# A minibinder against a Gilvimarinus cupin

Our target is a cupin domain-containing protein from Gilvimarinus.

Target sequence: MSFHVIMSKVQNCSILTRSGEPETVEIGVVGWTLQTMNDSGVSLLVLRAEPEADYFAMHTSDEAWLAYVIKGCATLIAGSEPDDITDGIDCYAGDFITFDASTPHAWQTDGHSFEVVLAKLAA

Starting binder: GETRVDKYARRVNRVVARVRRQLKKRPELSDEEALRHYQAAKAELARELAGKLSARNERLLLDRVDSGARAFARSQAEDRRARARGGR

Backbone model:
């Protein structure tokens, strides 16, 4: 009979914990905030914008990301270069978006609040 | 170094935000009336941007006004649903 072993582990178990606190990172764009959380090999970012947030100009990331829009909406602007827009994708709460590494992109809120979580994808 | 695309994208962003603020103050307007306000702003931006960017960049930036209009309509529909649930 091995059921008492399960109870013993639950009594002294630390497998159910609240997550740590995320770190806020200044990104230098008015109306935008970035929080990061890295734990157990998983990297998450939460990017938030106020309705009056400035245009988040073209930039790249060395990593690939999967994004999920938590709240509001924004336009994801993609380009091949900083001055060459190739596409624009409207992003709404509930949408999933993927980014290849080194893809130039920008965010435009269009006057709406916006919140997105991004998970780093494995290489 | 701000690029020309970034400059005009910021300008479009500010115009769309302004239109949204103005429409939020006018809840009596229909969705169709609200759309006409965005279309008028798009027309003004089109004149302002004429000849300033490649044809592709200009089209894609002006399309952002349409995105703002769709987002506003979606936000209003969500507000109506929330009021219906809260008013039970």
């Amino acid at each position: 009979m091995s059921f008492h072993v399960i109870m013993s582990k639950v009594q002294n178990c630390s497998i159910l914990t609240r997550s740590g606190e995320p770190e806020t990172v200044e990104i230098g764009v008015v109306g935008w905030t970035l929080q990061t959380m890295n734990d157990s090999g998983v990297s998450l970012l939460v990017l938030r914008a106020e309705p009056e947030a400035d245009y988040f100009a073209m930039h790249t990331s060395d990593e690939a990301w999967l994004a999920y829009v938590i709240k509001g909406c924004a336009t994801l602007i993609a380009g091949s270069e900083p001055d060459d827009i190739t596409d624009g994708i409207d992003c709404y709460a509930g949408d999933f978006i993927t980014f290849d590494a080194s893809t130039p992109h920008a965010w435009q809120t269009d006057g709406h609040s916006f919140e997105v979580v991004l998970a780093k994808l494995a290489a | 170094g701000e690029t020309r695309v970034d400059k005009y994208a910021r300008r479009v962003n500010r115009v769309v935000a302004r239109v949204r603020r103005q429409l939020k103050k006018r809840p009596e307007l229909s969705d169709e009336e609200a759309l006409r306000h965005y279309q008028a702003a798009k027309a003004e931006l089109a004149r302002e941007l004429a000849g300033k960017l490649s044809a592709r960049n200009e089209r894609l930036l002006l399309d952002r006004v349409d995105s703002g209009a769709r987002a506003f309509a979606r936000s209003q529909a969500e507000d109506r649903r929330a009021r219906a649930r809260g008013g039970r």

Every structure and every effect on binding you'll meet here is computed by a prediction model, and none is measured at the bench.

## Helix 1 and the target's loops

Let's begin with D6Y. D6, in the binder's first helix, hydrogen bonds to target Y55 and rests against Y55 and A57. When this mutation is applied, predicted binding weakens sharply. The model cannot place the mutant on the target with any confidence, so we have no new contacts to inspect. Tyrosine gives up the carboxylate and adds a large ring, and either could be the trouble.

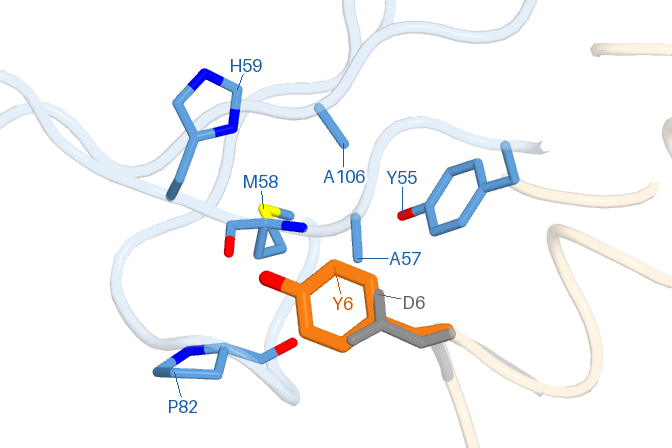
D6Y, overlaid on the earlier pose near target Y55, A57 and M58, with the old side chain in gray, the new one in orange and target residues in blue. Each close-up shows one of several predicted models, with close polar atoms joined by dashes; the text follows the consensus of the predictions, so the two can differ.

Next door is V5T. The binder's V5 lies against target D83 and I85, and its backbone hydrogen bonds to D83. With the starting design as our baseline, threonine lowers predicted affinity by a wide margin, and no reliable pose emerges. Threonine is nearly valine's shape, with a hydroxyl in place of a methyl, so we might infer that the surface beside I85 prefers a nonpolar partner.

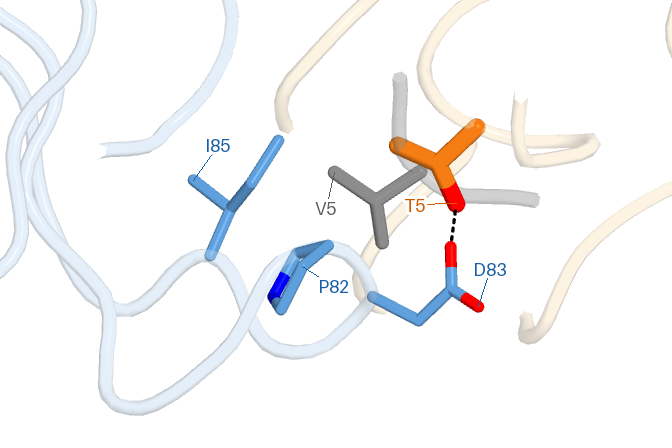
V5T beside target P82, D83 and I85.

Now R21H, farther along the helix, where the binder's arginine forms a salt bridge with target E52. For this mutant, we'd expect much weaker binding than for the starting design. Its position on the target is uncertain. Histidine is shorter and mostly uncharged at neutral pH, so it probably cannot sustain the bridge.

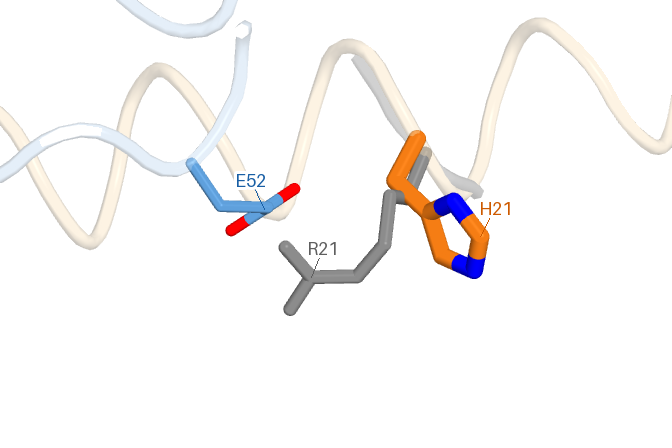
R21H, overlaid on the earlier pose with target E52.

## The patches at target I85 and Y92

Over on the binder's third helix, we try L61F. This leucine also touches target I85. The mutant is predicted to be a far weaker binder than the starting design, and it fails to settle into a dependable pose. Both side chains are hydrophobic, which suggests that shape matters here: a flat, rigid ring may not fit where a branched leucine does.

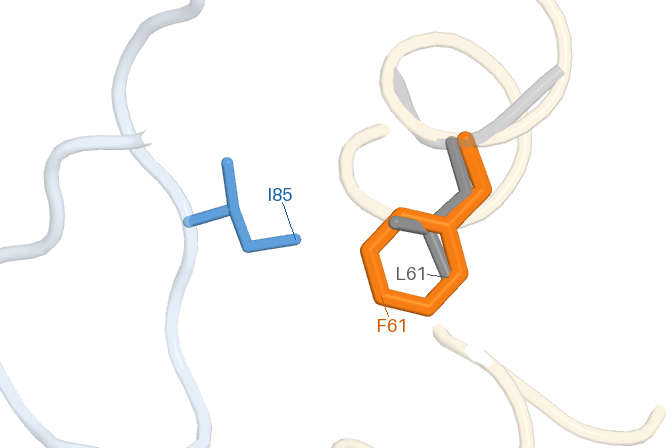
L61F, overlaid on the earlier pose with target I85.

Further down that helix comes R74N. The binder's R74 leans on target Y92. Taken on its own, the mutation appears to disfavor binding in the model, and the docking is uncertain. Arginine can lay its long chain and charged tip along an aromatic ring, whereas asparagine may simply fall short.

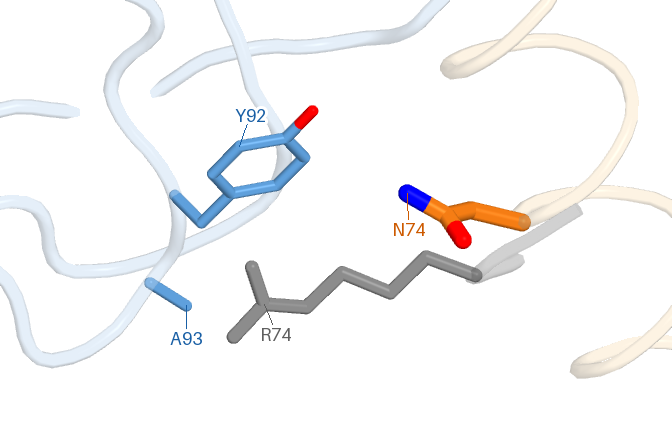
R74N near target Y92 and A93.

We return to the binder's valine against target D83 and I85, this time with V5Y. With tyrosine there, the hold on the target should weaken, though the predicted loss is smaller than with threonine. Again we get no trustworthy pose. One replacement adds polarity and the other adds bulk as well, so a compact, nonpolar side chain seems the best reading of this position.

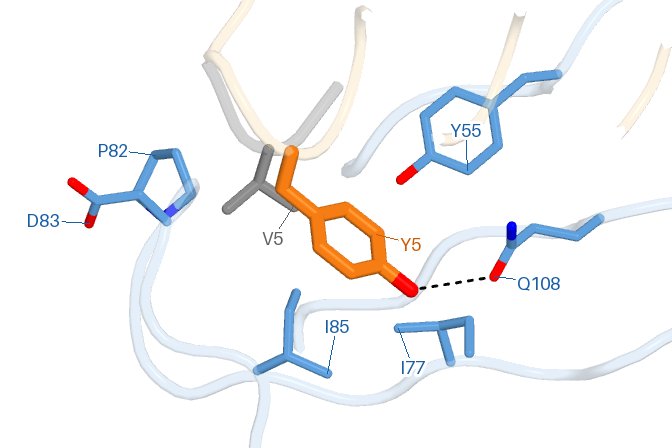
V5Y among target Y55, I77, P82, D83 and I85.

## Around target Q108 to H112

Consider G68L. This glycine in the binder's third helix only grazes target D110 and H112. Against the starting design, leucine keeps predicted affinity at about baseline. It reaches D110, while binder R20 trades its contact and hydrogen bond with target G111 for contact with D110. Binder D6 and N13 also pick up target M58 and Y55, respectively. The gains and losses may cancel, and we keep the glycine.

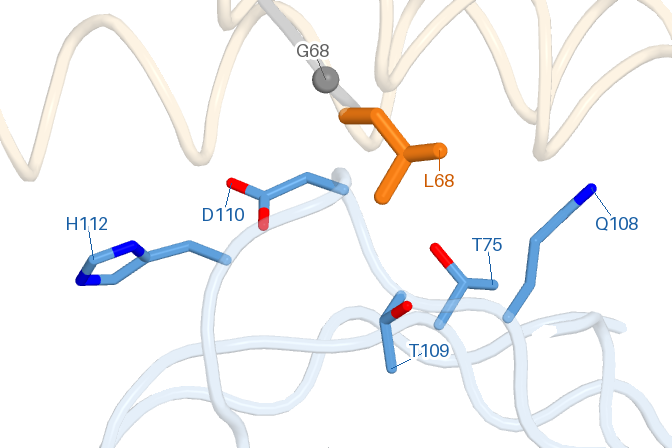
G68L near target Q108, D110 and H112.

Back on helix 1, we have N13E. The binder's N13 hydrogen bonds to the backbone of target A53, T109 and D110, and touches Q108. We'd expect this mutant to bind much more weakly than the starting design. The model finds no convincing placement. An amide can donate hydrogen bonds to backbone carbonyls, which a charged glutamate cannot, and nearby target D54 and D110 may repel it too.

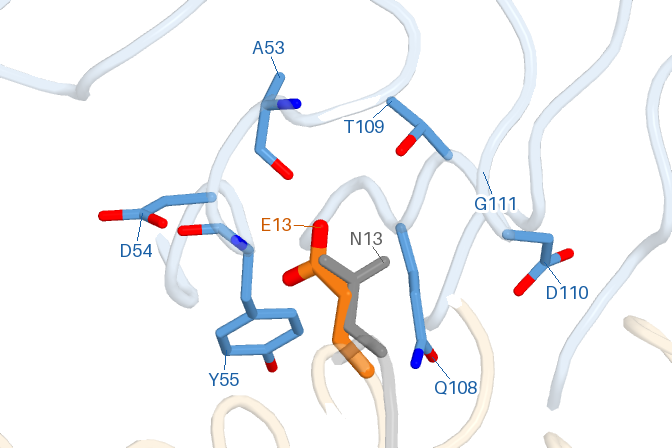
N13E among target A53, D54, Q108, T109 and D110.

Here are two mutations together, R10Y and R20Q. Binder R10 forms a salt bridge with target D54 and lies against Y55, while R20 touches and hydrogen bonds to G111 and H112. This mutant is a far weaker predicted binder than the starting design, with no secure pose. Removing two positive charges opposite an acidic surface is a plausible cause, but we cannot divide the blame.

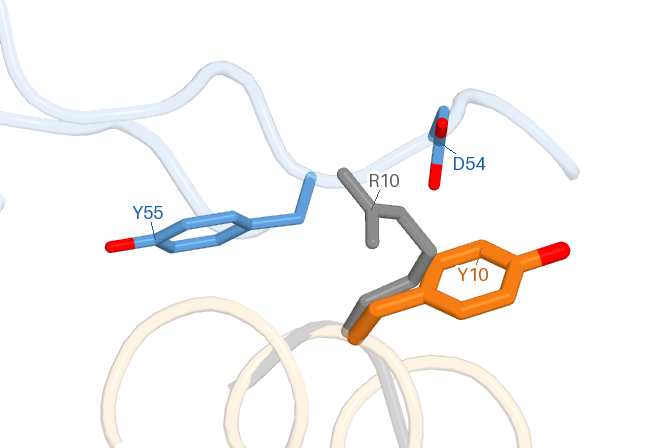
The R10Y mutation, overlaid on the earlier pose with target D54 and Y55.

Another pair is A9N with G68R. Binder A9 sits against target Y55 and hydrogen bonds through its backbone to Q108, and G68 just brushes D110 and H112. Taken together, these mutations appear to disfavor binding strongly in the prediction, and the complex is left unresolved. Both enlarge very small residues, so crowding is possible. Position 68 does accept leucine, but that doesn't tell us whether it accepts arginine.

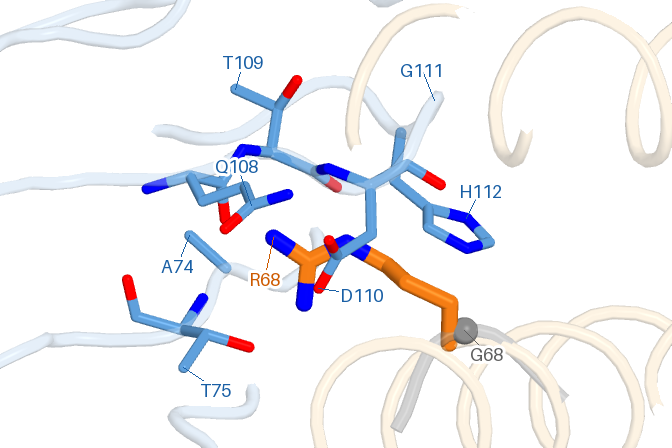
The G68R mutation, overlaid on the earlier pose near target T75, Q108, D110 and H112.

One turn past that glycine is A71D, at a binder alanine that touches target H112. When aspartate goes in, the modelled interaction weakens greatly, and we lose any firm sense of where the binder sits. A carboxylate may be costly to bury where a methyl group sits, especially with target D110 in the neighborhood.

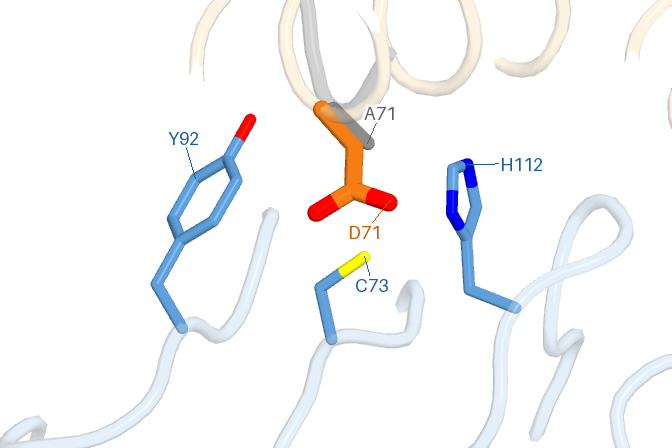
A71D, overlaid on the earlier pose with target C73, Y92 and H112.

## The target's D83 loop and the strands nearby

Now take N57R. In helix 3, the binder's N57 hydrogen bonds to the backbone of target D83 and I85 and nestles against I85. Relative to the starting design, arginine lowers predicted affinity steeply, and no credible pose remains. The loop is acidic, so a positive charge sounds attractive. But this position lies close to the target's backbone, and arginine is probably too long for it.

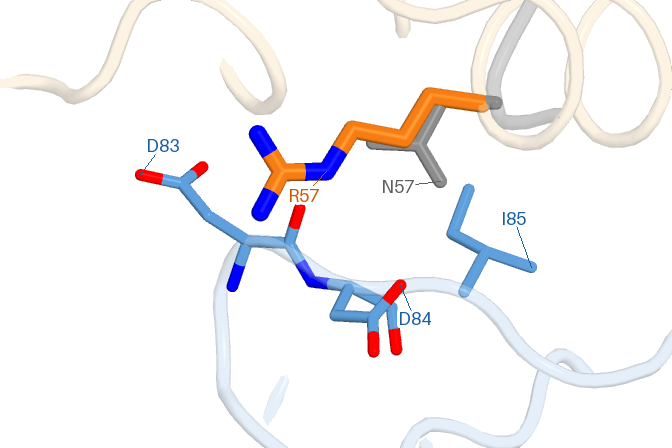
N57R, overlaid on the earlier pose with target D83, D84 and I85.

Next we combine N13L and R64D. Binder N13 makes those hydrogen bonds to the backbone of target A53, T109 and D110, and R64 rests on T75 and Q108. For this mutant, we'd expect binding far below that of the starting design. It cannot be docked reliably. Leucine has no side-chain hydrogen bonds to offer, and aspartate shortens position 64 and reverses its charge. Either could account for the result.

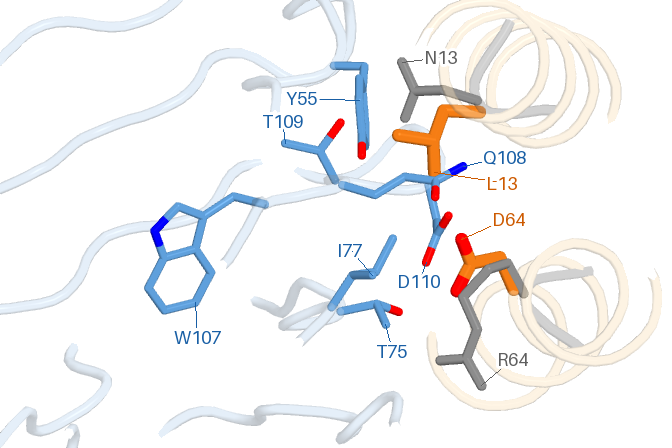
N13L and R64D near target Y55, T75, Q108, T109 and D110.

We revisit the binder's asparagine against the backbone of target D83 and I85, now with N57S. This mutant is predicted to be a much stronger binder than the starting design. Serine keeps the hydrogen bond to the I85 backbone and swaps the one to D83 for one to D84. Elsewhere, binder D6, N13 and A17 gain contact with target M58, Y55 and D110, respectively, though N13 loses its bond to A53. A smaller polar residue may let the whole binder seat better, which also fits the arginine result. We carry N57S forward as the best design so far.

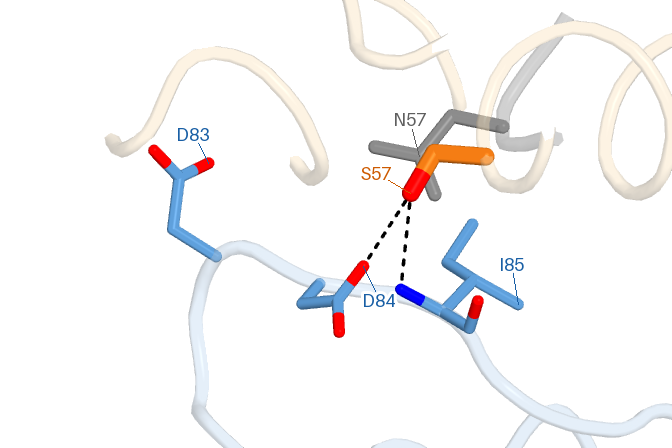
N57S beside target D83, D84 and I85.

On that background come N13Q and L60I. Binder N13 now touches target Y55 and Q108 and bonds to the backbone of T109 and D110, while L60 lies on I85 and T86. As a pair, the mutations appear to favor binding in the model. Q13 bonds to the backbone of A53 and T109 and makes a further bond to T109, giving up the one to D110. I60 keeps leucine's partners and adds D87. The longer amide may bridge the target's loops better, or isoleucine may fit more snugly, and we cannot separate the two. Both join the best design so far.

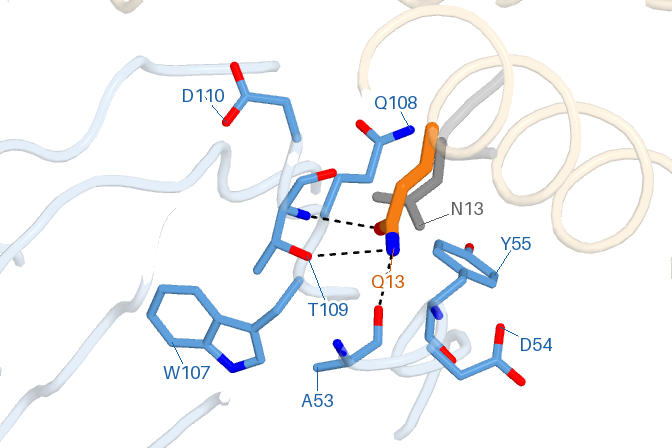
The N13Q mutation among target A53, Y55, Q108, T109 and D110.

## The surface from target D54 to Q108

Staying at that position, we try Q13H. The binder's glutamine links target A53 and T109 and touches Y55 and Q108. With histidine in its place, binding should weaken relative to the best design so far. H13 keeps the A53 bond and lies against D54 and Y55, but lets go of Q108 and T109. Binder V16 and A17 also lose target D110, and R20 loses its bond to H112. A rigid ring apparently cannot span both sides as an amide can, so glutamine stays.

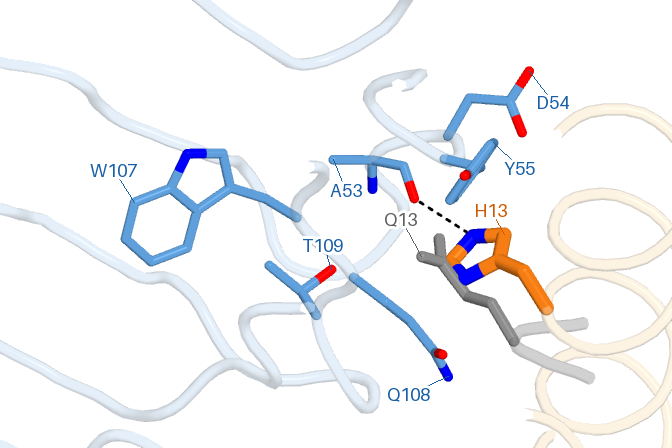
Q13H among target A53, D54, Y55, Q108 and T109.

Now D6N. In the best design so far, binder D6 hydrogen bonds to target Y55 and the M58 backbone, and touches Y55, A57 and M58. Against that baseline, asparagine lowers predicted affinity dramatically. Yet N6 keeps both hydrogen bonds, losing only its packing against M58, and elsewhere a few contacts shift, including a lost bond from binder R20 to target H112. The contacts don't explain so large a drop. Since tyrosine also fares badly, the negative charge itself may matter, and we keep aspartate.

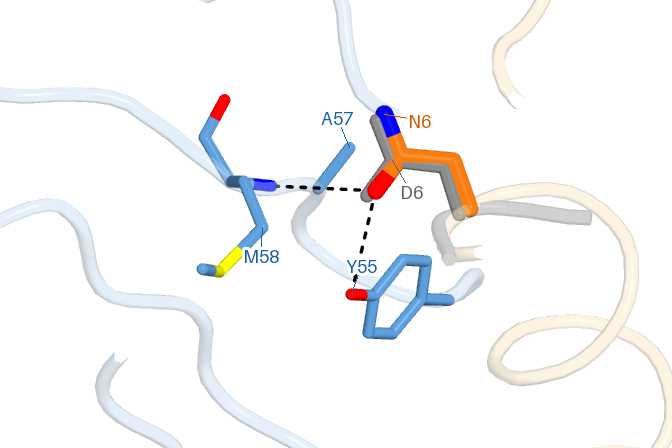
D6N beside target Y55, A57 and M58.

Then there is R64K. At this stage the binder's R64 touches just target T75. For the lysine mutant, we'd expect stronger binding than for the best design so far. K64 hydrogen bonds to T75 and to the backbone of Q108, and lies against both residues. Binder T3 and V5 gain contact with target D83 and M58, respectively, while A17 loses D110. Lysine keeps the positive charge, and its compact tip probably fits between these strands more easily than arginine's broad one. We carry R64K forward.

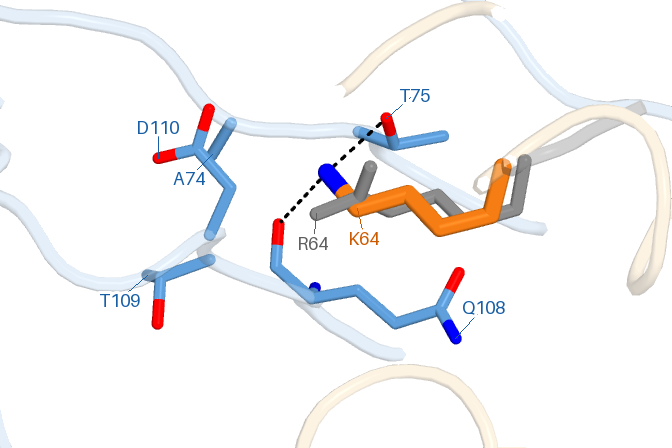
R64K near target T75, Q108 and D110.

We turn to R14S, at a helix 1 arginine that only skims target D54. In predicted binding, this mutant is about level with the best design so far. Serine makes no lasting contact with the target, and binder V5 slips off target M58. Position 14 seems peripheral, in contrast to R10, which forms the salt bridge with D54. We keep the arginine.

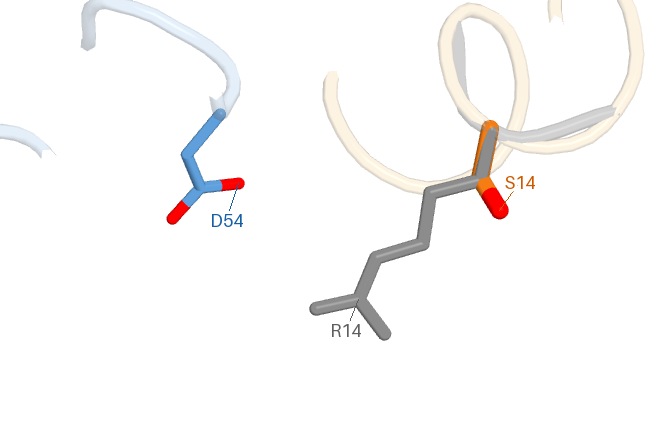
R14S with target D54.

## The whole interface

The best design overall carries N13Q, N57S, L60I and R64K. It is predicted to bind far more strongly than the starting design, and the model is confident about its interface.

Final binder: GETRVDKYARRVQRVVARVRRQLKKRPELSDEEALRHYQAAKAELARELAGKLSARSERILLDKVDSGARAFARSQAEDRRARARGGR

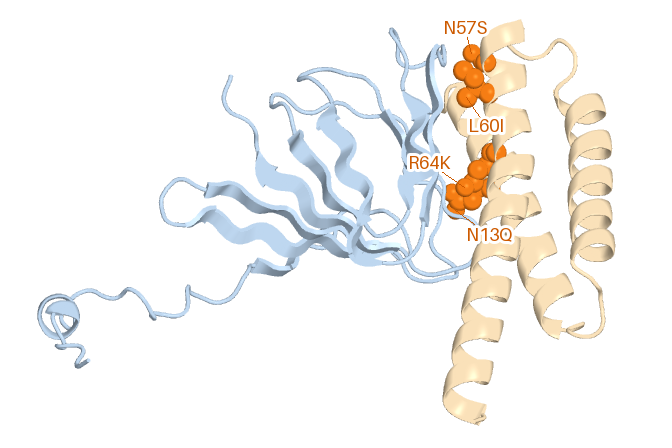
The final complex, with the target in pale blue, the binder in pale orange and the side chains that differ from the start as orange spheres.

So what does this target want? The predictions favor covering target I85 with aliphatic side chains, here binder V5, I60 and L61. Aromatic rings at 5 or 61 do poorly, as does a hydroxyl at 5. Beside that patch, position 57 favors a small hydrogen-bonding residue, with serine well ahead of asparagine and arginine well behind.

Around target Y55, Q108 and T109, the predictions favor precise polar contacts: aspartate at binder position 6, an amide at 13 and lysine at 64. Glutamine at 13 is preferred to histidine, though its advantage over asparagine is seen only together with L60I.

At the edges, the modelled binder meets target E52, D54, D84 and D90 with R21, R10, R56 and R70, respectively, and lays R74 against Y92. Single mutations support keeping R21 and R74, while positions 14 and 68 show some tolerance. Above all, the predictions advise against acids at 13 or 71, bulky replacements at 5, 6, 57 or 61, and neutralizing D6, even with a residue of nearly the same shape.